Researcher: The target is a bacterial Rieske (2Fe-2S) domain-containing protein, with this sequence: MSYLGPVSQIPVGEGRTFAVDDAQIAVFRLRDGSLRAVDAVCPHKGGPLADGLADDQVVVCPLHGATFDLCTGTQAGGGDPVRSYDVAEVDGQIRITL

The starting design is an 83-residue minibinder: QSLKEFYQEISKILEKLAKEGFYDPYKGPIEADSKEEAVEMLTNLAETFLKKYEIFKDINPEVAKIRLAAHKFIEKDIKKLLQ

Modelled complex:
Amino acid sequence: MSYLGPVSQIPVGEGRTFAVDDAQIAVFRLRDGSLRAVDAVCPHKGGPLADGLADDQVVVCPLHGATFDLCTGTQAGGGDPVRSYDVAEVDGQIRITL
Amino acid sequence: QSLKEFYQEISKILEKLAKEGFYDPYKGPIEADSKEEAVEMLTNLAETFLKKYEIFKDINPEVAKIRLAAHKFIEKDIKKLLQ
């Protein structure tokens, strides 16, 4: 498992991209204070998911609108999923498990 | 060859946005099959930043200002691609 720094570096309602080992991971800080983590790279054309429009359930890829469940990584309407990751806040820090 | 140039322009725009603090650090392959698709992708990105600005301007004004600045920056680059 890896610690990515304080949760406060991610504004509420926003996502941030982290390089963890050989992966690029988007970590989202939801409005209820919970965290979600998915692959940062959209499988369609490489869109930056951390910059997408997100609510508490999904993120929309900002390039072509592919929509992914933040909990499961599943793409709405079918299509290639992204990987989801276990992420938690521990003593104000982001902890992620690959 | 001409598609390769469009990939490079998108990557340069995203890298510049990240360097200016308007965008998270991101290093991934962004691909477009044509100039028209590259313009569409940049247009959608600009619209996303404007929507984030509008949603969050009263909740997190400092971050929202960054998203508006990023929107304006991408709009300039779209205009350059259309010339």

Where do they meet?

Modeller: Mainly along the binder's second helix and the loop before it, with contributions from helix 3. They cover target loops bearing K45, P48, G52, L53, P62, L63 and H64, and reach the target's acidic E14 and D51. All the structures and binding outcomes here are computed predictions, not measurements.

Researcher: Binder L45, in helix 2, rests against target P62, and their backbones share a hydrogen bond. Tell me whether L45→D affects binding.

Modeller: It seems to: predicted binding weakens sharply, and no reliable complex emerges. The likely cost is burying a carboxylate against a nonpolar proline ring, away from water.

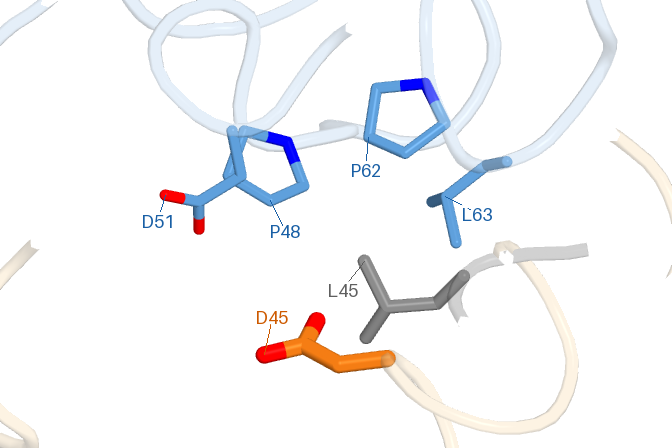
Binder L45→D near target P48, D51, P62 and L63, with the old side chain gray, the new one orange and target residues blue. Here and below, any dashes link polar atoms that lie close in one sampled model; the description keeps to bonds found in a majority of the models.

Researcher: Binder T48, a turn further along, lies against target G52 and P62. Suppose someone swaps in T48→Y. Is that an upgrade?

Modeller: No, a large predicted downgrade, with no convincing placement of the binder. Threonine is compact, and a tyrosine ring probably cannot fit between those target loops.

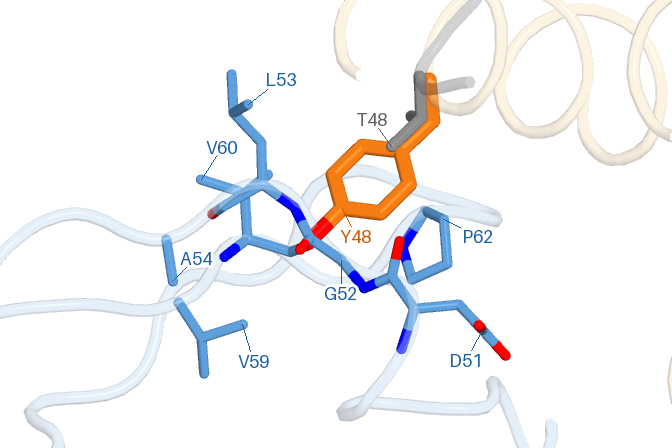
Binder T48→Y with nearby target residues, including G52, L53 and P62.

Researcher: In the binder's loop, P29 only grazes target V41, K45 and G46. Where does P29→T stand relative to the baseline, the best design so far?

Modeller: About level in the predictions, so the starting design stays. Threonine still brushes target K45 and G46, and binder K27 now leans on target Q24. Proline's rigid ring seems dispensable at this light contact.

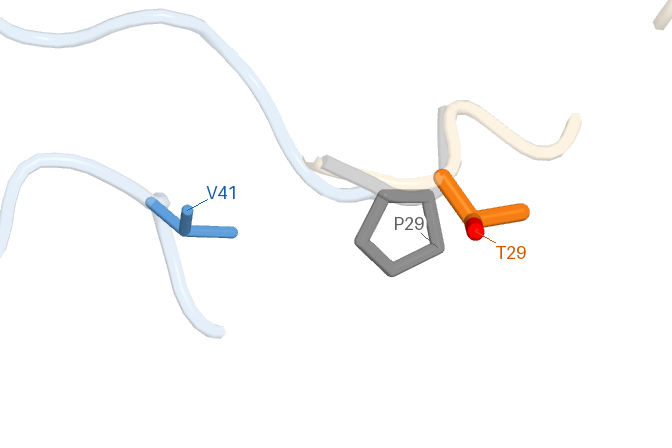
Binder P29→T beside target V41.

Researcher: Back to binder T48, against target G52 and P62. After T48→L, how well does the design bind?

Modeller: Less well than before, the predictions suggest. Leucine keeps both contacts and adds target L53, so touching more is no guarantee of improvement. Taken with tyrosine, this suggests that the position has little room for larger side chains.

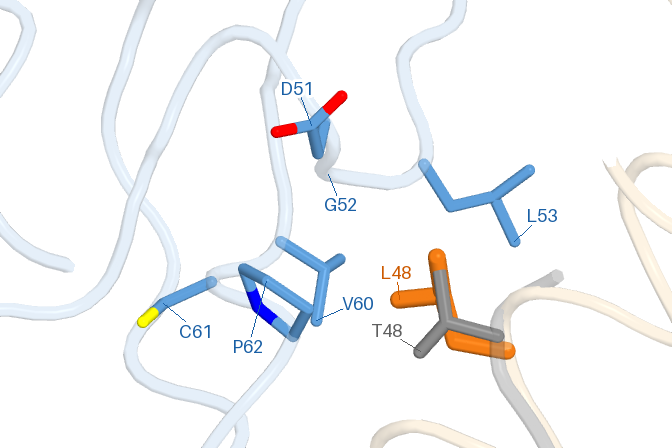
Binder T48→L among target residues including G52, L53 and P62.

Researcher: Binder loop residue Y23 sits against target P48 and D51, hydrogen bonding to the latter. I wonder what Y23→K does to recognition of the target.

Modeller: Predicted recognition improves, and K23 joins the baseline. The lysine makes no lasting target contact, so the contacts don't explain the gain. One possibility is that added positive charge suits this acidic region from a distance; another is that the loop settles better without the ring.

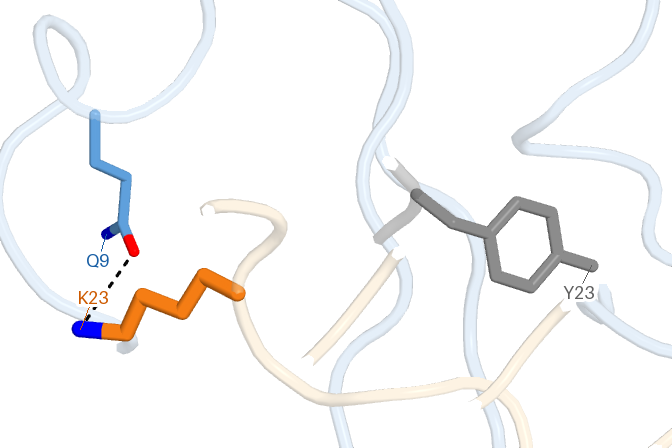
Binder Y23→K with target Q9.

Researcher: Binder E37, in helix 2, forms a salt bridge with target K45, and both touches and hydrogen bonds to target H64. Does E37→K affect binding?

Modeller: It appears to: modelled binding is much weaker, and the binder finds no dependable position. Reversing the charge probably turns attraction to target K45 into repulsion.

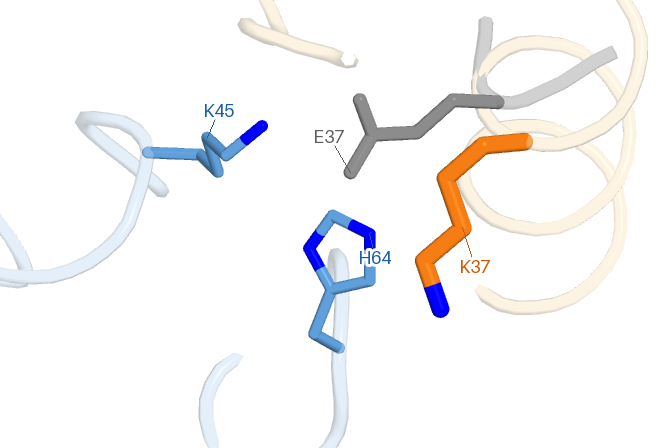
Binder E37→K beside target K45 and H64.

Researcher: Binder I55, in helix 2, skims target R31 and L53. Binder R67, in helix 3, forms salt bridges with target E14 and D51, though near the positive target R16. Would I55→V with R67→A be an upgrade?

Modeller: No, a steep downgrade is predicted, without a trustworthy complex. I suspect the lost arginine, since alanine can pair with neither acid, but this trial cannot separate the two substitutions.

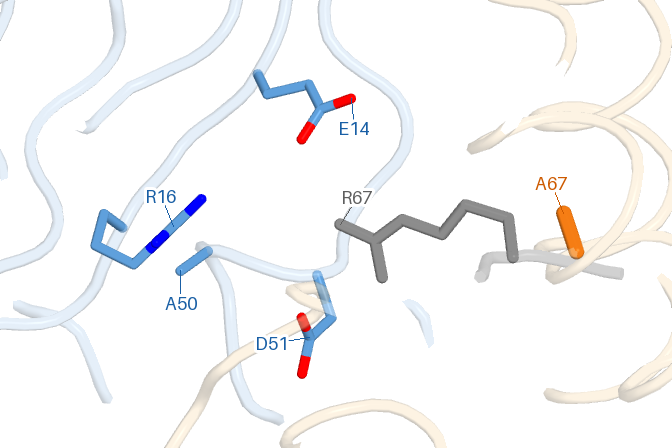
Binder R67→A with target E14, R16, A50 and D51.

Researcher: Binder Y26 lies on target A40, V41 and P48 and hydrogen bonds to the target backbone at G46 and G47. Binder D33, also in the loop, forms a salt bridge with target K45. Where does Y26→L plus D33→Q stand?

Modeller: Far behind the baseline in predicted binding, with no clear bound arrangement. Leucine lacks the ring and hydroxyl, and glutamine lacks the charge. Either loss, or both, could be responsible.

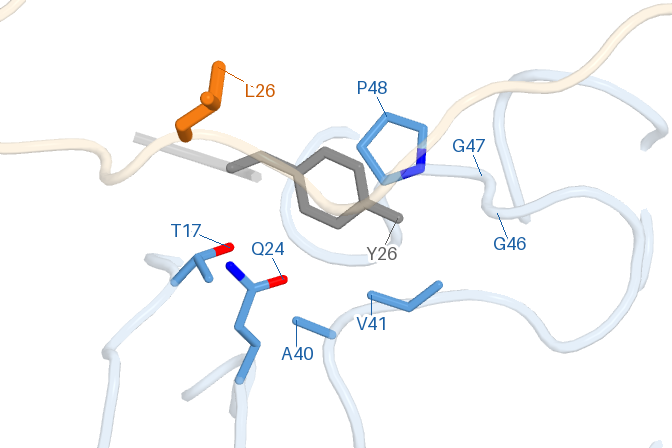
Binder Y26→L among target residues including A40, V41, G46, G47 and P48.

Researcher: Binder K52, in helix 2, makes a salt bridge to target E14 and a hydrogen bond to the backbone of target G52. How well does the design bind after K52→F?

Modeller: It is expected to bind less well. Phenylalanine settles against target G52 and L53, and binder K23 gains a hydrogen bond to the backbone of target L4. Apparently these don't repay the loss of the polar interactions at binder position 52.

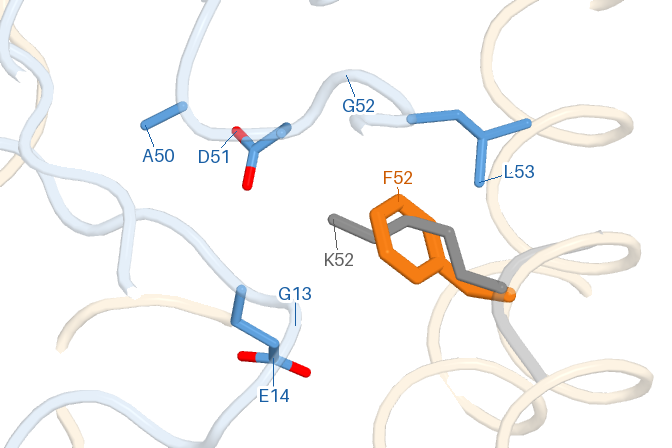
Binder K52→F near target residues including E14, G52 and L53.

Researcher: And how does K52→Y affect recognition, replacing that same link to target E14 and G52?

Modeller: Computed recognition suffers badly, and the binder's placement becomes uncertain. Both aromatic substitutions remove the positive charge, which points to the salt bridge as valuable. Why tyrosine fares worse than phenylalanine is unclear.

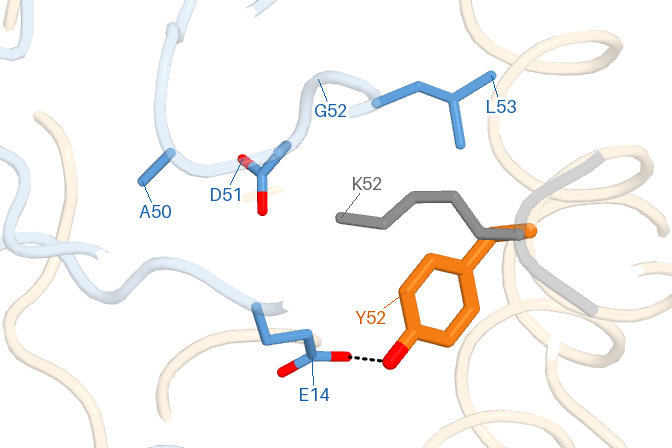
Binder K52→Y near target E14, A50, D51, G52 and L53.

Researcher: Binder L14, in helix 1, hardly reaches target D51, while binder loop residue D24 now rests on target F18. Tell me whether L14→K together with D24→N affects binding.

Modeller: It seems to: predicted binding improves, and both enter the baseline. Binder K14 forms a salt bridge with target D51, binder N24 has no persistent contact, and binder Y26 gains contact with target T17. The new bridge may help, as may removing a negative charge that lies near target D51 in the starting design. Neither substitution can be credited alone.

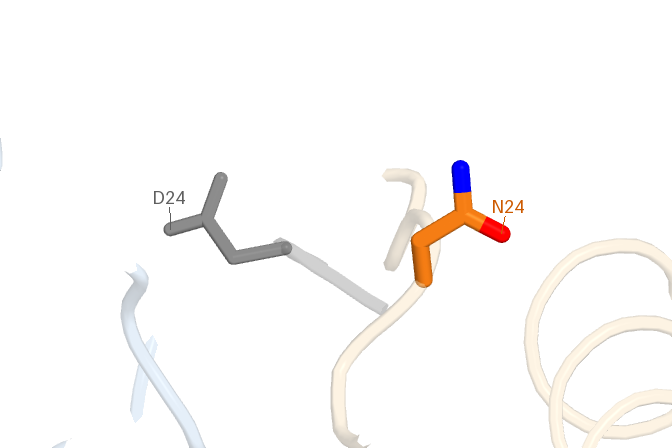
Binder D24→N, with no target residue close enough to be drawn.

Researcher: Binder M41, in helix 2, nestles against target L63 and H64. Suppose M41→I goes in. Is that an upgrade?

Modeller: No, a major downgrade in modelled binding. Isoleucine touches the same residues, but the backbone hydrogen bond between binder L45 and target P62 disappears. Binder F22 also loses target R16, and binder Y26 loses target T17. Branching near the backbone may shift the helix, where flexible methionine can adapt.

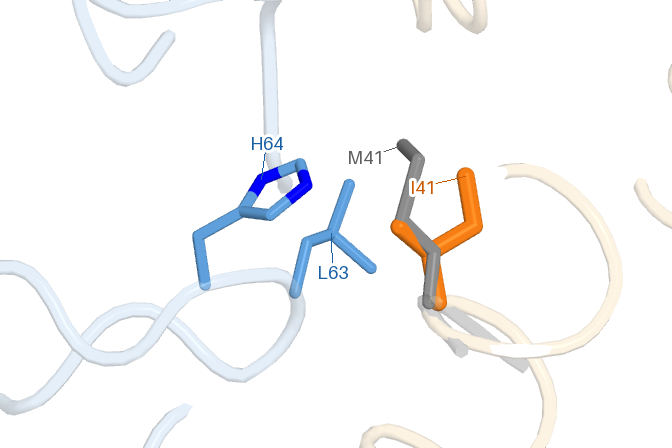
Binder M41→I beside target L63 and H64.

Researcher: In the baseline, binder L45 touches target P62 and L63 and keeps its backbone bond to that proline. Where does L45→F stand?

Modeller: Far behind, by prediction. The ring adds target P48 and D51 to those contacts, and binder N24 gains hydrogen bonds to target T17 and D51. However, binder F22, Y26 and I30 part from target R16, T17 and L63, respectively. The extra bulk may push the binder's loop out of place.

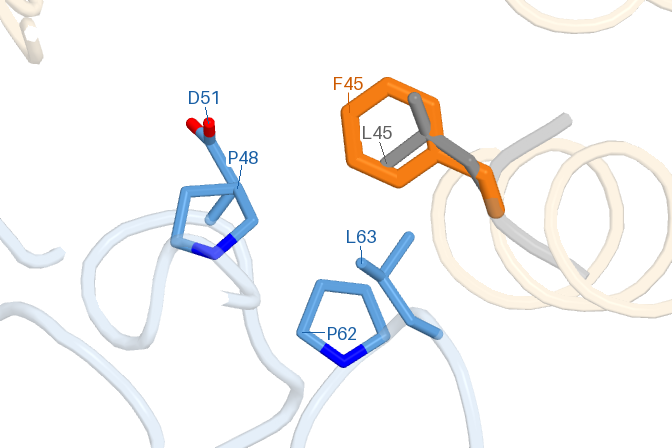
Binder L45→F with target P48, D51, P62 and L63.

Researcher: Binder V63, in helix 3, meets target P11 and E14. After V63→F, how well does the design bind?

Modeller: Probably far less well, according to the modelled complex. Phenylalanine retains only target P11, and the same loop contacts of binder F22, Y26 and I30 vanish. A large ring here might tilt the binder, disturbing distant parts of the interface.

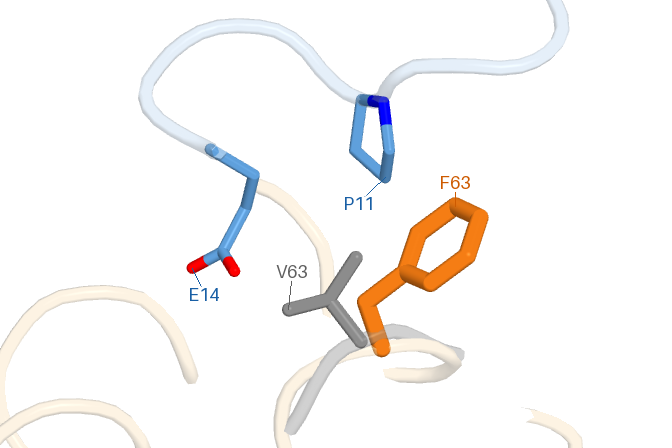
Binder V63→F beside target P11 and E14.

Researcher: Binder F56, in helix 2, covers target G13 and E14. What is the effect of F56→R on recognition?

Modeller: Predicted recognition suffers greatly, leaving no well-defined complex. Although target E14 offers an opposite charge, a flat ring probably suits the exposed backbone around the glycine better than a flexible, charged side chain does.

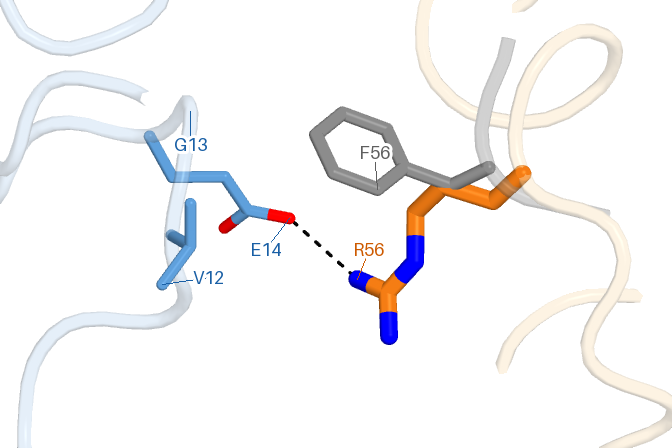
Binder F56→R near target V12, G13 and E14.

Researcher: Binder K14, in helix 1, has its salt bridge to target D51. Does K14→M change binding?

Modeller: It seems to: computed binding improves, and M14 is carried forward. Methionine only brushes target D51, and binder R67 now sits near the like-charged target R16, so the contacts offer no explanation. The bridge appears unnecessary. Perhaps an uncharged side chain fits better within the binder or costs less to shield from water.

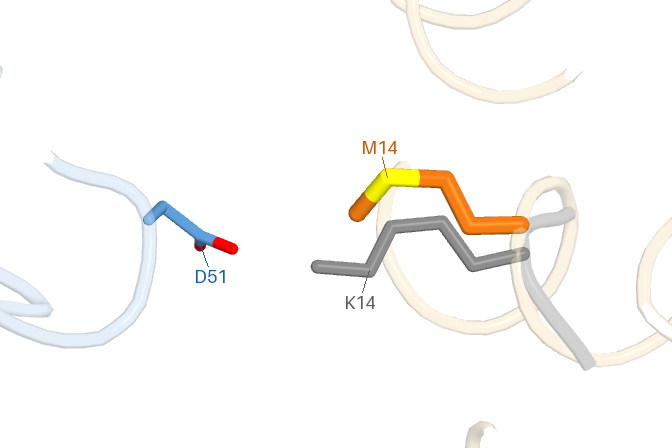
Binder K14→M beside target D51.

Researcher: Binder E37 lies along target K45, forms a salt bridge with it and hydrogen bonds to target H64. Would E37→D be an upgrade?

Modeller: No, a large predicted downgrade. Aspartate keeps both polar interactions but loses the packing against target K45. Binder G28 also loses its backbone hydrogen bond to target Q24, and binder L45 leaves target L63. Reach seems to matter alongside charge: the shorter acid may hold its partners only by pulling the binder askew.

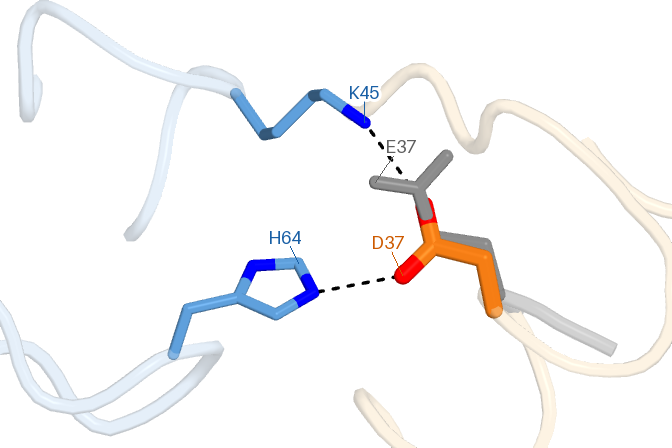
Binder E37→D beside target K45 and H64.

Researcher: With M14 in the baseline, binder L45 still meets target P62 and L63, its backbone bond intact. Where does L45→F stand now?

Modeller: Again far behind in predicted binding. The ring once more adds target P48 and D51. Binder K23 touches target D51, while binder N24 touches target R16 and hydrogen bonds to the backbone of target G15. But binder Y7 loses its contacts with target P48 and D51, including a hydrogen bond to the latter. On both baselines, phenylalanine seems to win contacts at other residues' expense.

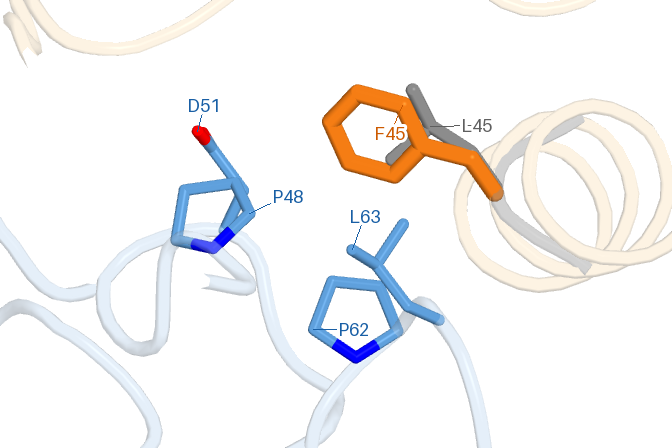
Binder L45→F amid target P48, D51, P62 and L63.

Researcher: Which design comes out best overall?

Modeller: The one carrying L14→M, Y23→K and D24→N relative to the start. It is predicted to bind far better than the starting design, with a confidently modelled interface. Its sequence is: QSLKEFYQEISKIMEKLAKEGFKNPYKGPIEADSKEEAVEMLTNLAETFLKKYEIFKDINPEVAKIRLAAHKFIEKDIKKLLQ

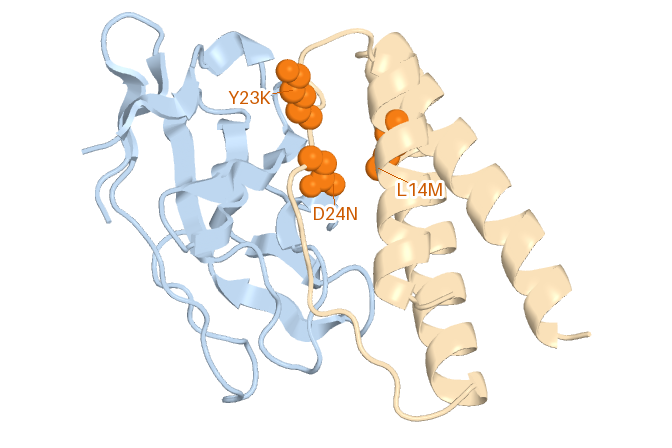
The whole final complex, with the target pale blue, the binder pale orange and side chains that differ from the start as orange spheres.

Researcher: So what does this target want from a binder?

Modeller: The predictions favor matching its charges at the proper distance: glutamate at binder position 37 for target K45 and H64, and lysine at binder position 52 for target E14. Binder R67, facing target E14 and D51, also looks worth keeping, as do binder Y26 over target V41 and P48 and binder D33 beside target K45, though the evidence for these comes from paired substitutions.

They also favor closely fitted shapes: binder M41, L45 and compact T48 against the target's P62 to H64 loop, aromatic binder F56 over target G13, and small binder V63 by target P11. Avoid extra bulk at binder positions 45, 48 and 63, isoleucine at 41, aromatics at 52, aspartate at 45, arginine at 56, and a shortened or reversed charge at 37.

The predicted gains come at binder positions 14, 23 and 24, where methionine, lysine and asparagine make little or no direct contact. The predictions therefore favor preserving the fitted centre and tuning its edges, without adding contacts for their own sake.